Engineer: A tryptophan on a loop marks this site on a DUF2384 domain-containing protein, and the binder is a nanobody.

The target sequence is: MNNEELKHKIHSMASSTLTEEIYISPVGLLMKIGVLSAKDYEDWRCGRVPYLEKVCKANLRKLSFIMKELRAYALENQLKPSWTAYNRWGVKGKKIPLRFSKSGDALIEKAYATHYVANTANNVR

The starting nanobody is: EVQLVESGGGVVQPGRSLRLSCAASGFTFSYYFMHWVRQAPGKGLEWIGNIMSSSFIDYNPSLKSLVTISRDDSTNTLYLQMNSLRAEDTAIYYCARNKEGLFGDYPSVPAYWGKGTLVTVSS

Computed backbone of the complex, before any changes:
């Protein structure tokens, strides 16, 4: 799948998500487009893998492209960014934040954890 | 539209087992915690448990020895296995989808409910 086909798929799947949900999560999009399996997501949430990108079925350049296109879609559709915590499942007491990226770069980590929320007025139009 | 349809209820004798099913449609089933909740006659709602996957299931401690929750994401179906049923297990049993999806640390809140299926445990 070339980048133009992937761009179209990302925008289509994002639009489809908003027909059923009030927000788009980057991780949910990765599952919807087939880059991340439900089993690998669970393994990551339970702390069995060191970072999310390790179990994604795409290289880092493709993942960066997907994230860029999702941000472009969100801007074009006036979606509101909302940071959302992702902590390890099954741990009592102190919360243990999960790592998304190979690099651990703070901006990349924030991007993965940012949900894009639909404005109700925009959805009615 | 979120739709949840429970089935498998009916009249059963004490000590017997029963398996309830919930057919889900109108949303991406694998993206959501699913809940079982029951309501006995004249009583409030009693949460039975929720399930994310076969490896991550939470139960009401008072019911843990009686019930097993499972799901099949390939058929969009949630299951409740109940064993050693007693008269006090007589209730309407509801399937519910969690309000929020699996992505992010949102509270576990049942929000979209089926019509329920009646289980009557009677000799």

How do they meet?

Analyst: Every structure and binding outcome here is computed rather than measured. Numbering is sequential along each chain, with no antibody scheme. The tryptophan, target Trp89, lies against the binder's CDR2 residues Met52 and Phe56. CDR1 reaches target Glu21, Met31 and Lys32, while CDR3 spans helical residues and the target loop around Tyr86.

Engineer: With that design as the baseline, does Ser55Lys/Phe103Leu bind more tightly or more loosely?

Analyst: Far more loosely, by prediction. In the baseline, Phe103 in CDR3 nestles against target Val27, Gly28, Met31 and Tyr41, and Ser55 in CDR2 grazes target Glu42. The variant cannot be placed reliably. Leucine may underfill that hydrophobic patch, though the lysine could contribute too.

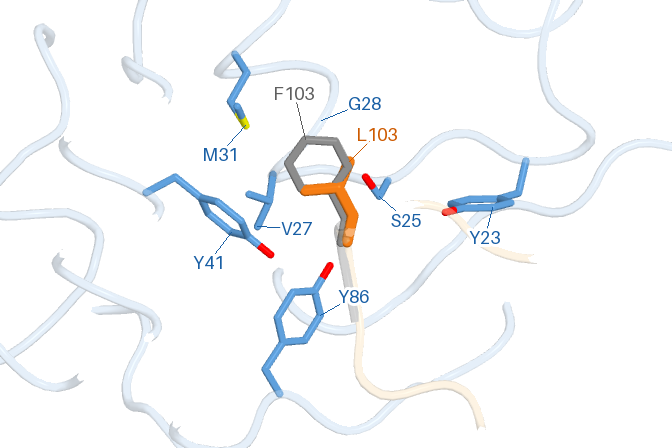
Phe103Leu beside target Val27, Met31 and Tyr41, with the old side chain gray, the new one orange and target residues blue. Each close-up shows one of several predicted models, with close polar atoms joined by dashes; only those that persist from model to model count as bonds in the text.

Engineer: Does Met52Asn/Phe103Ala improve binding, or is it a liability?

Analyst: It is a severe predicted liability, again without a dependable pose. Alanine removes the ring that covers the helical patch, and asparagine puts a short polar group where methionine meets target Trp89. Lost hydrophobic contact is a plausible cause.

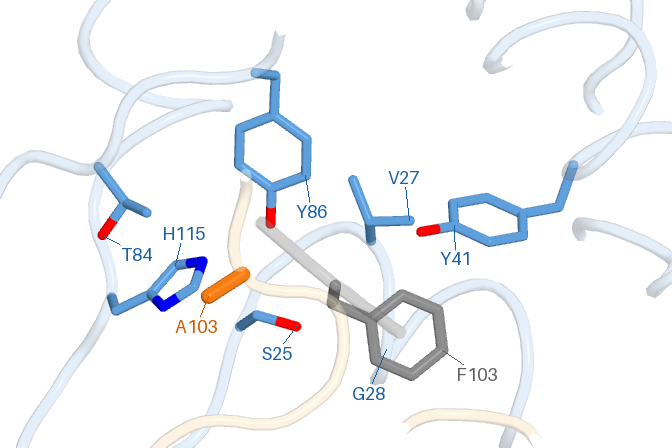
Phe103Ala near target Val27, Gly28 and Tyr41.

Engineer: Does binding rise after Tyr31Phe/Gly101Pro?

Analyst: Yes, predicted binding rises, and this becomes the baseline. In CDR1, Phe31 gives up tyrosine's hydrogen bond to the target Lys32 backbone but rests against both Met31 and Lys32. In CDR3, Gly101 only brushes target Tyr23, whereas proline packs against it and Glu21 and may stiffen the loop. Binder Phe33 and Leu102 also gain contact with target Trp89. Either mutation could be responsible.

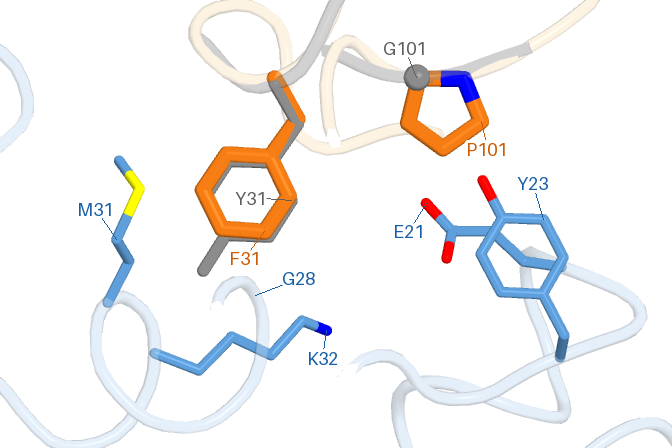
Tyr31Phe/Gly101Pro with target Glu21, Tyr23, Met31 and Lys32.

Engineer: Is the Ser53Gly/Phe56Val variant a weaker or stronger partner?

Analyst: Stronger, the predictions say, so both CDR2 mutations carry forward. Position 53 loses its hydrogen bond to target Glu42, but binder Ser54 and Ser55 now bond to that carboxylate. Valine keeps phenylalanine's contact with target Trp89 and trades Cys46 for Glu42. The smaller residues may let the loop settle around the glutamate.

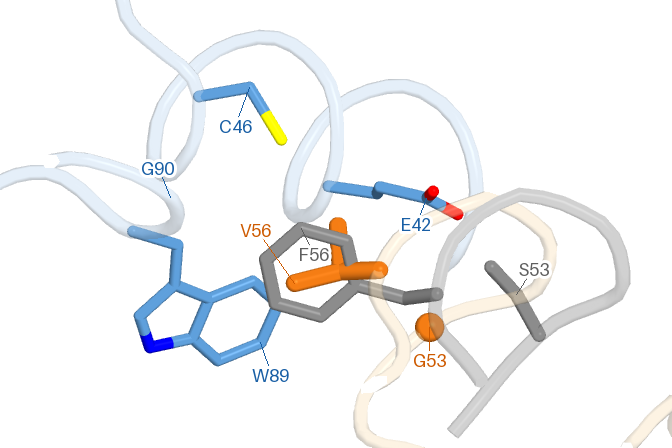
Ser53Gly/Phe56Val with target Glu42, Cys46 and Trp89.

Engineer: Does Gly104Glu/Asp105Met tighten or loosen the hold?

Analyst: It is predicted to loosen it greatly. In the baseline's CDR3, the Gly104 backbone bonds to target Tyr86, while Asp105 forms a salt bridge with target Arg45 and hydrogen bonds with Ala85 and Asn87. No trustworthy pose emerges for the variant. Methionine cannot replace a carboxylate's bonds, and glutamate may crowd the space at glycine.

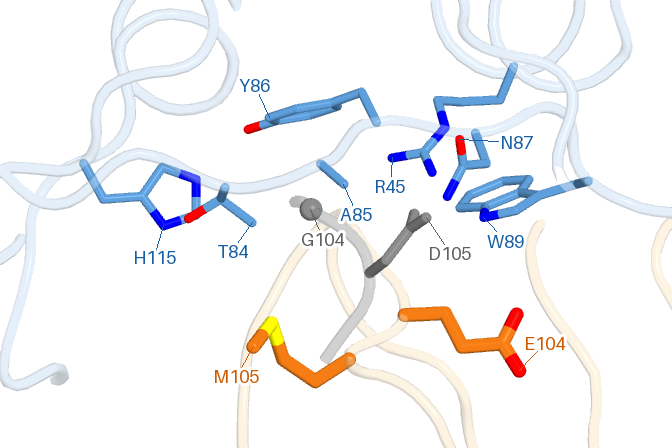
Gly104Glu/Asp105Met near target Arg45, Tyr86 and Asn87.

Engineer: Is Phe31Trp/Asp105Ile a help or a liability?

Analyst: A large liability, as modelled. Ile105 retains the backbone bond to target Ala85 and adds one to Thr84, but loses the Arg45 salt bridge and the Asn87 bonds. Trp31 stays on target Lys32 while exchanging Met31 for Gly28. The missing polar network is the likelier cause, though it is not isolated.

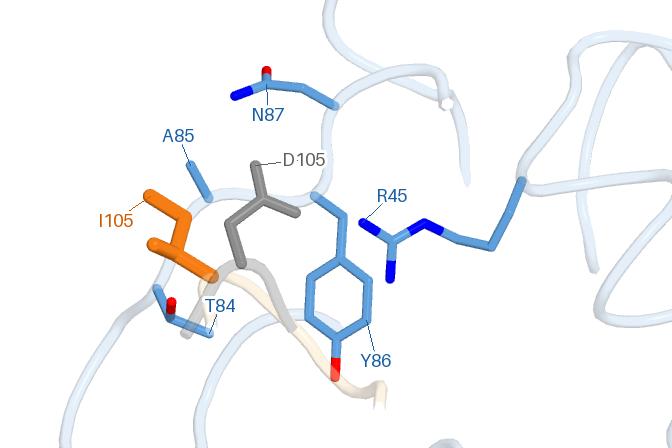
Asp105Ile with target Arg45, Thr84, Ala85 and Asn87.

Engineer: Does binding go up with Tyr32His/Asp105Leu?

Analyst: No, computed binding falls steeply. His32 in CDR1 preserves tyrosine's hydrogen bond to target Glu21, without the packing. Leu105 finds no lasting partner, the binder shifts, and CDR3 loses backbone bonds to target Tyr41 and Tyr86. This suggests that aspartate helps position the whole loop.

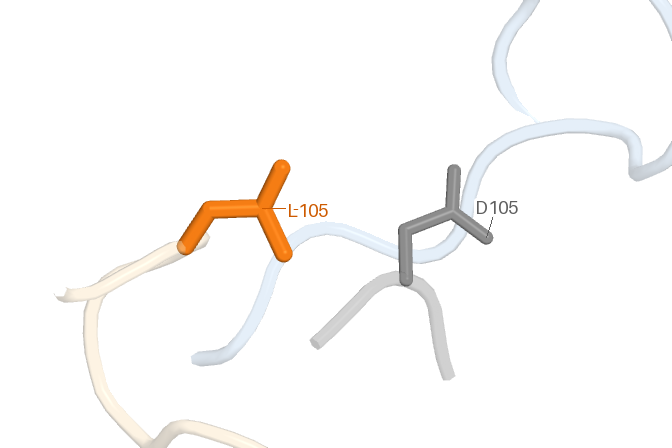
Asp105Leu, with the old binder laid onto the new pose and no target residue close enough to draw.

Engineer: Does Met52Trp/Asp105Lys make a weaker or stronger partner?

Analyst: A much weaker one is expected. Trp52 extends methionine's contact with target Trp89 to Tyr41 and Glu42, but Lys105 holds none of aspartate's contacts and the pose moves. A positive charge probably suits the neighborhood of target Arg45 poorly.

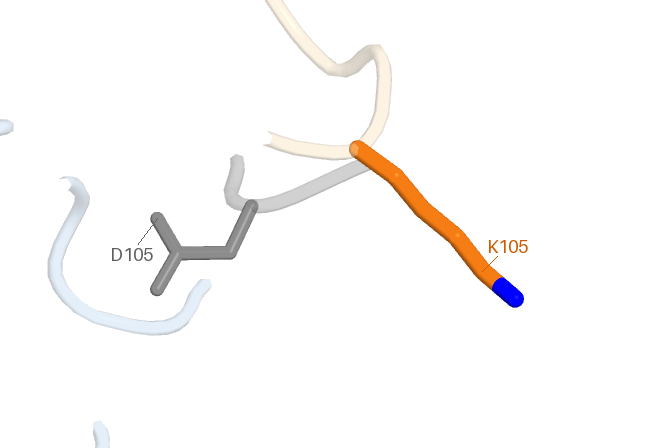
Asp105Lys, with the old binder overlaid on the new pose and no target residue within drawing range.

Engineer: Does Phe31Thr/Ser54Gly bind more tightly or more loosely than the baseline?

Analyst: More loosely, in the prediction. Gly54 keeps the backbone bond to target Glu42, which needs no side chain. Thr31 loses phenylalanine's packing against target Met31 and Lys32, so its shorter reach is the more apparent explanation.

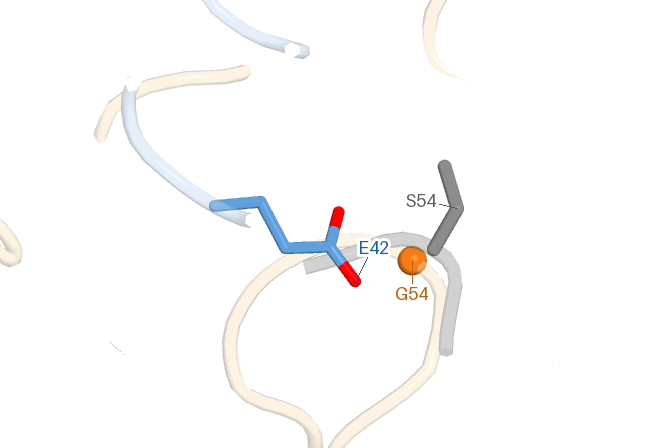
Ser54Gly beside target Glu42.

Engineer: Does Met52Lys/Leu102Ile improve binding or hinder it?

Analyst: It improves predicted binding and becomes the baseline. Lys52 lies against target Trp89 as methionine does, presumably through its hydrocarbon stem. In CDR3, Ile102 keeps leucine's contacts with target Tyr41 and Trp89 and adds a backbone bond to Arg45. Binder Phe103 also gains contact with target Ser25. Isoleucine's branching may steady the backbone, but the credit belongs to the pair.

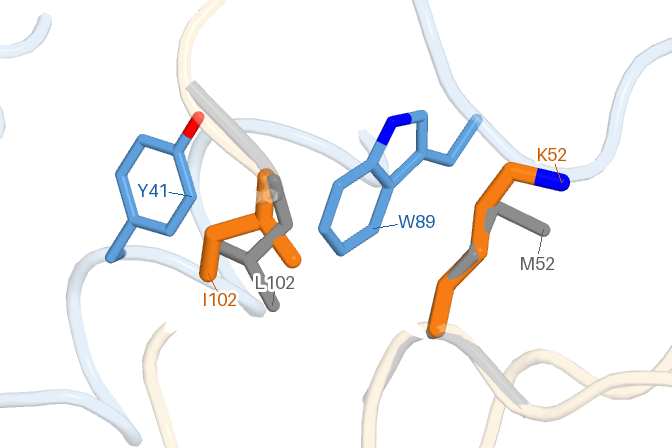
Met52Lys/Leu102Ile with target Tyr41 and Trp89.

Engineer: Does binding rise after Thr28Asn/Lys52Trp?

Analyst: No, computed binding stays about flat, and the baseline stands. Position 28 in CDR1 loses only a faint touch on target Glu20. Trp52 reaches target Ala38, Tyr41 and Glu42 as well as Trp89, while binder Pro101 loses contact with target Glu21. The broader packing brings no net gain here.

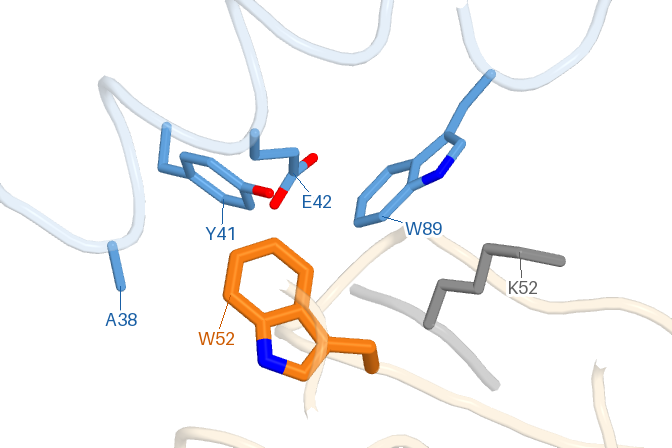
Lys52Trp with target Ala38, Tyr41, Glu42 and Trp89.

Engineer: Is Lys52Ile/Glu100Arg weaker or stronger?

Analyst: Stronger, as modelled, and it is the new baseline. Ile52 maintains the contact with target Trp89 using an uncharged, hydrophobic side chain. In CDR3, Glu100 hardly meets target Tyr23, whereas arginine packs against Ile22. Removing a negative charge near target Glu21 may also help, though the two mutations cannot be separated.

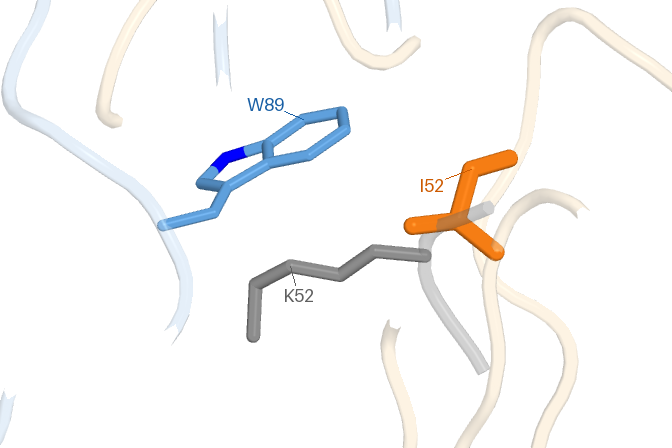
Lys52Ile beside target Trp89.

Engineer: Is the hold tighter or looser with Val56Arg/Asp105Ile?

Analyst: Far looser, by prediction, with no reliable placement. Isoleucine removes the carboxylate that engages target Arg45 and Asn87, and arginine puts a long charged chain where valine fits against target Glu42 and Trp89. The result matches the other Asp105 replacements, but arginine may add to the harm.

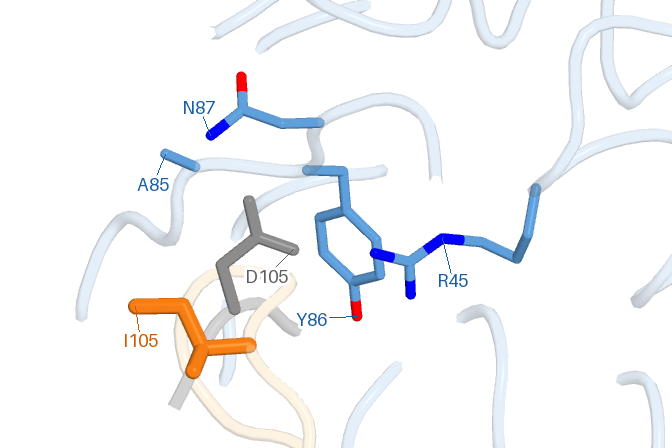
Asp105Ile near target Arg45, Ala85, Tyr86 and Asn87.

Engineer: Is Phe33Tyr/Val56Phe an improvement or a liability?

Analyst: A predicted liability. In CDR1, Phe33 rests on target Trp89, but tyrosine only skims it. Phe56 keeps target Trp89 and exchanges Glu42 for Cys46 and Gly90, while binder Ser55 loses a hydrogen bond to target Arg48. Added bulk may disturb the fit around the tryptophan.

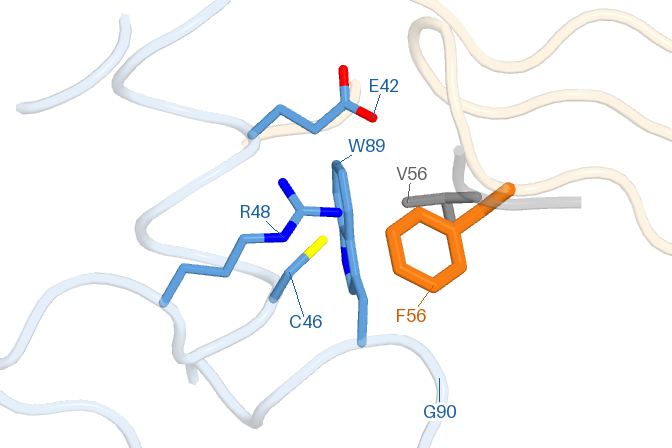
Val56Phe with target Glu42, Cys46, Arg48 and Trp89.

Engineer: Does binding increase with Ile102Tyr/Phe103Ile?

Analyst: No, it is predicted to drop sharply. Tyr102 retains isoleucine's contacts. Ile103 still covers the helical patch and touches target Tyr86, but loses Ser25 and the backbone bond to Tyr23. Binder Gly104 loses its bond to target Tyr86, and binder Phe33 leaves Trp89. A flat ring at 103 may seat the loop better, although the larger residue at 102 could also matter.

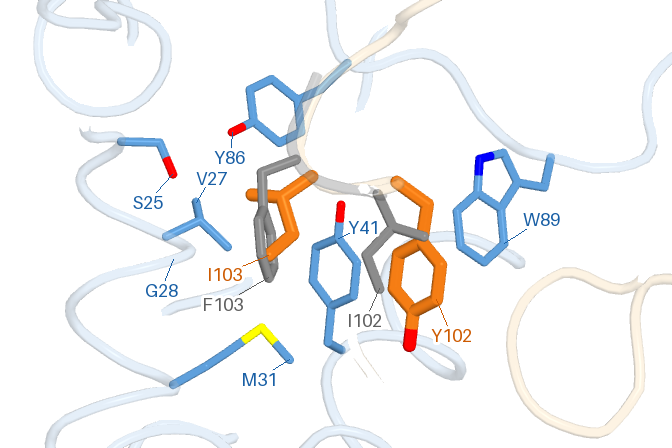
Ile102Tyr/Phe103Ile with target Val27, Met31, Tyr41 and Trp89.

Engineer: Is Ser55Thr/Ile102Pro a weaker or stronger partner?

Analyst: Much weaker, according to the prediction. Thr55 keeps serine's hydrogen bonds and adds packing against target Glu42 and Cys46. Pro102 keeps the backbone bonds but no longer packs against target Tyr41. Binder Pro101 and Val56 also lose their contacts with target Tyr23 and Trp89, respectively. Consecutive prolines may constrain CDR3 unfavorably.

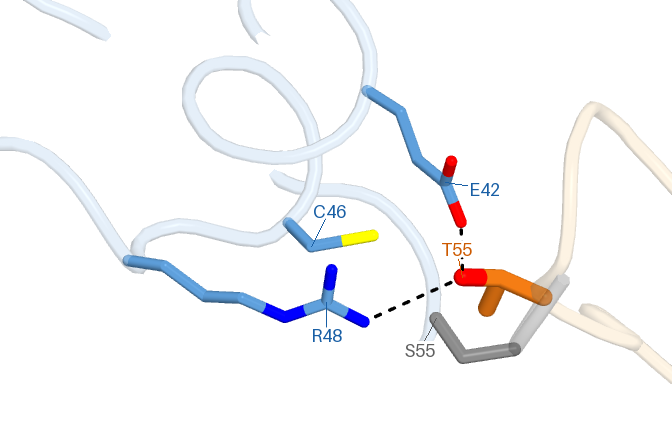
Ser55Thr with target Glu42, Cys46 and Arg48.

Engineer: Which design ranks highest overall?

Analyst: The one carrying Tyr31Phe/Met52Ile/Ser53Gly/Phe56Val/Glu100Arg/Gly101Pro/Leu102Ile. It is predicted to bind far better than the start, with a confidently modelled interface.

Its sequence is: EVQLVESGGGVVQPGRSLRLSCAASGFTFSFYFMHWVRQAPGKGLEWIGNIIGSSVIDYNPSLKSLVTISRDDSTNTLYLQMNSLRAEDTAIYYCARNKRPIFGDYPSVPAYWGKGTLVTVSS

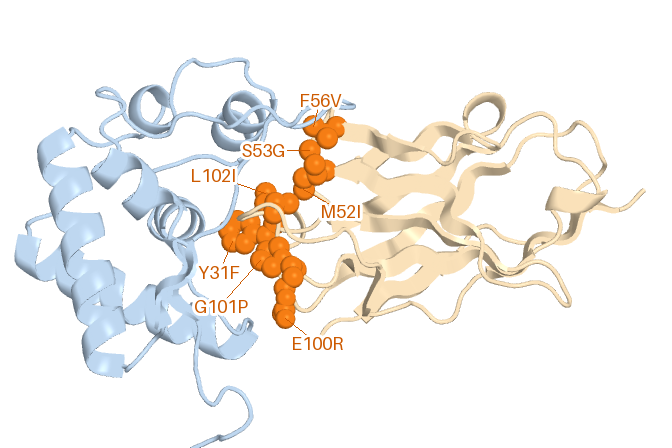
The final complex, with the target pale blue, the binder pale orange and side chains that differ from the start as orange spheres.

Engineer: What does this target want from a binder?

Analyst: The predictions favor a CDR3 with phenylalanine at 103 on the hydrophobic helical patch and aspartate at 105 engaging target Arg45 and Asn87. Every variant replacing either fares far worse, though each carries a second mutation. Around them, the favored loop has Arg100, Pro101, Ile102 and Gly104, with Tyr106 bonding to target His115.

In CDR1, they favor Phe31 against target Met31 and Lys32, and Phe33 against target Trp89. In CDR2, compact Gly53 and Val56 accompany hydrogen bonds from Ser54 and Ser55 to target Glu42. Position 52 accepts several side chains that offer Trp89 a nonpolar surface, with isoleucine in the best design.

The predictions argue against hydrophobic or positive residues at 105 and aliphatic ones at 103. More tentatively, they disfavor a short side chain at 31, bulk at 56, and proline or tyrosine at 102.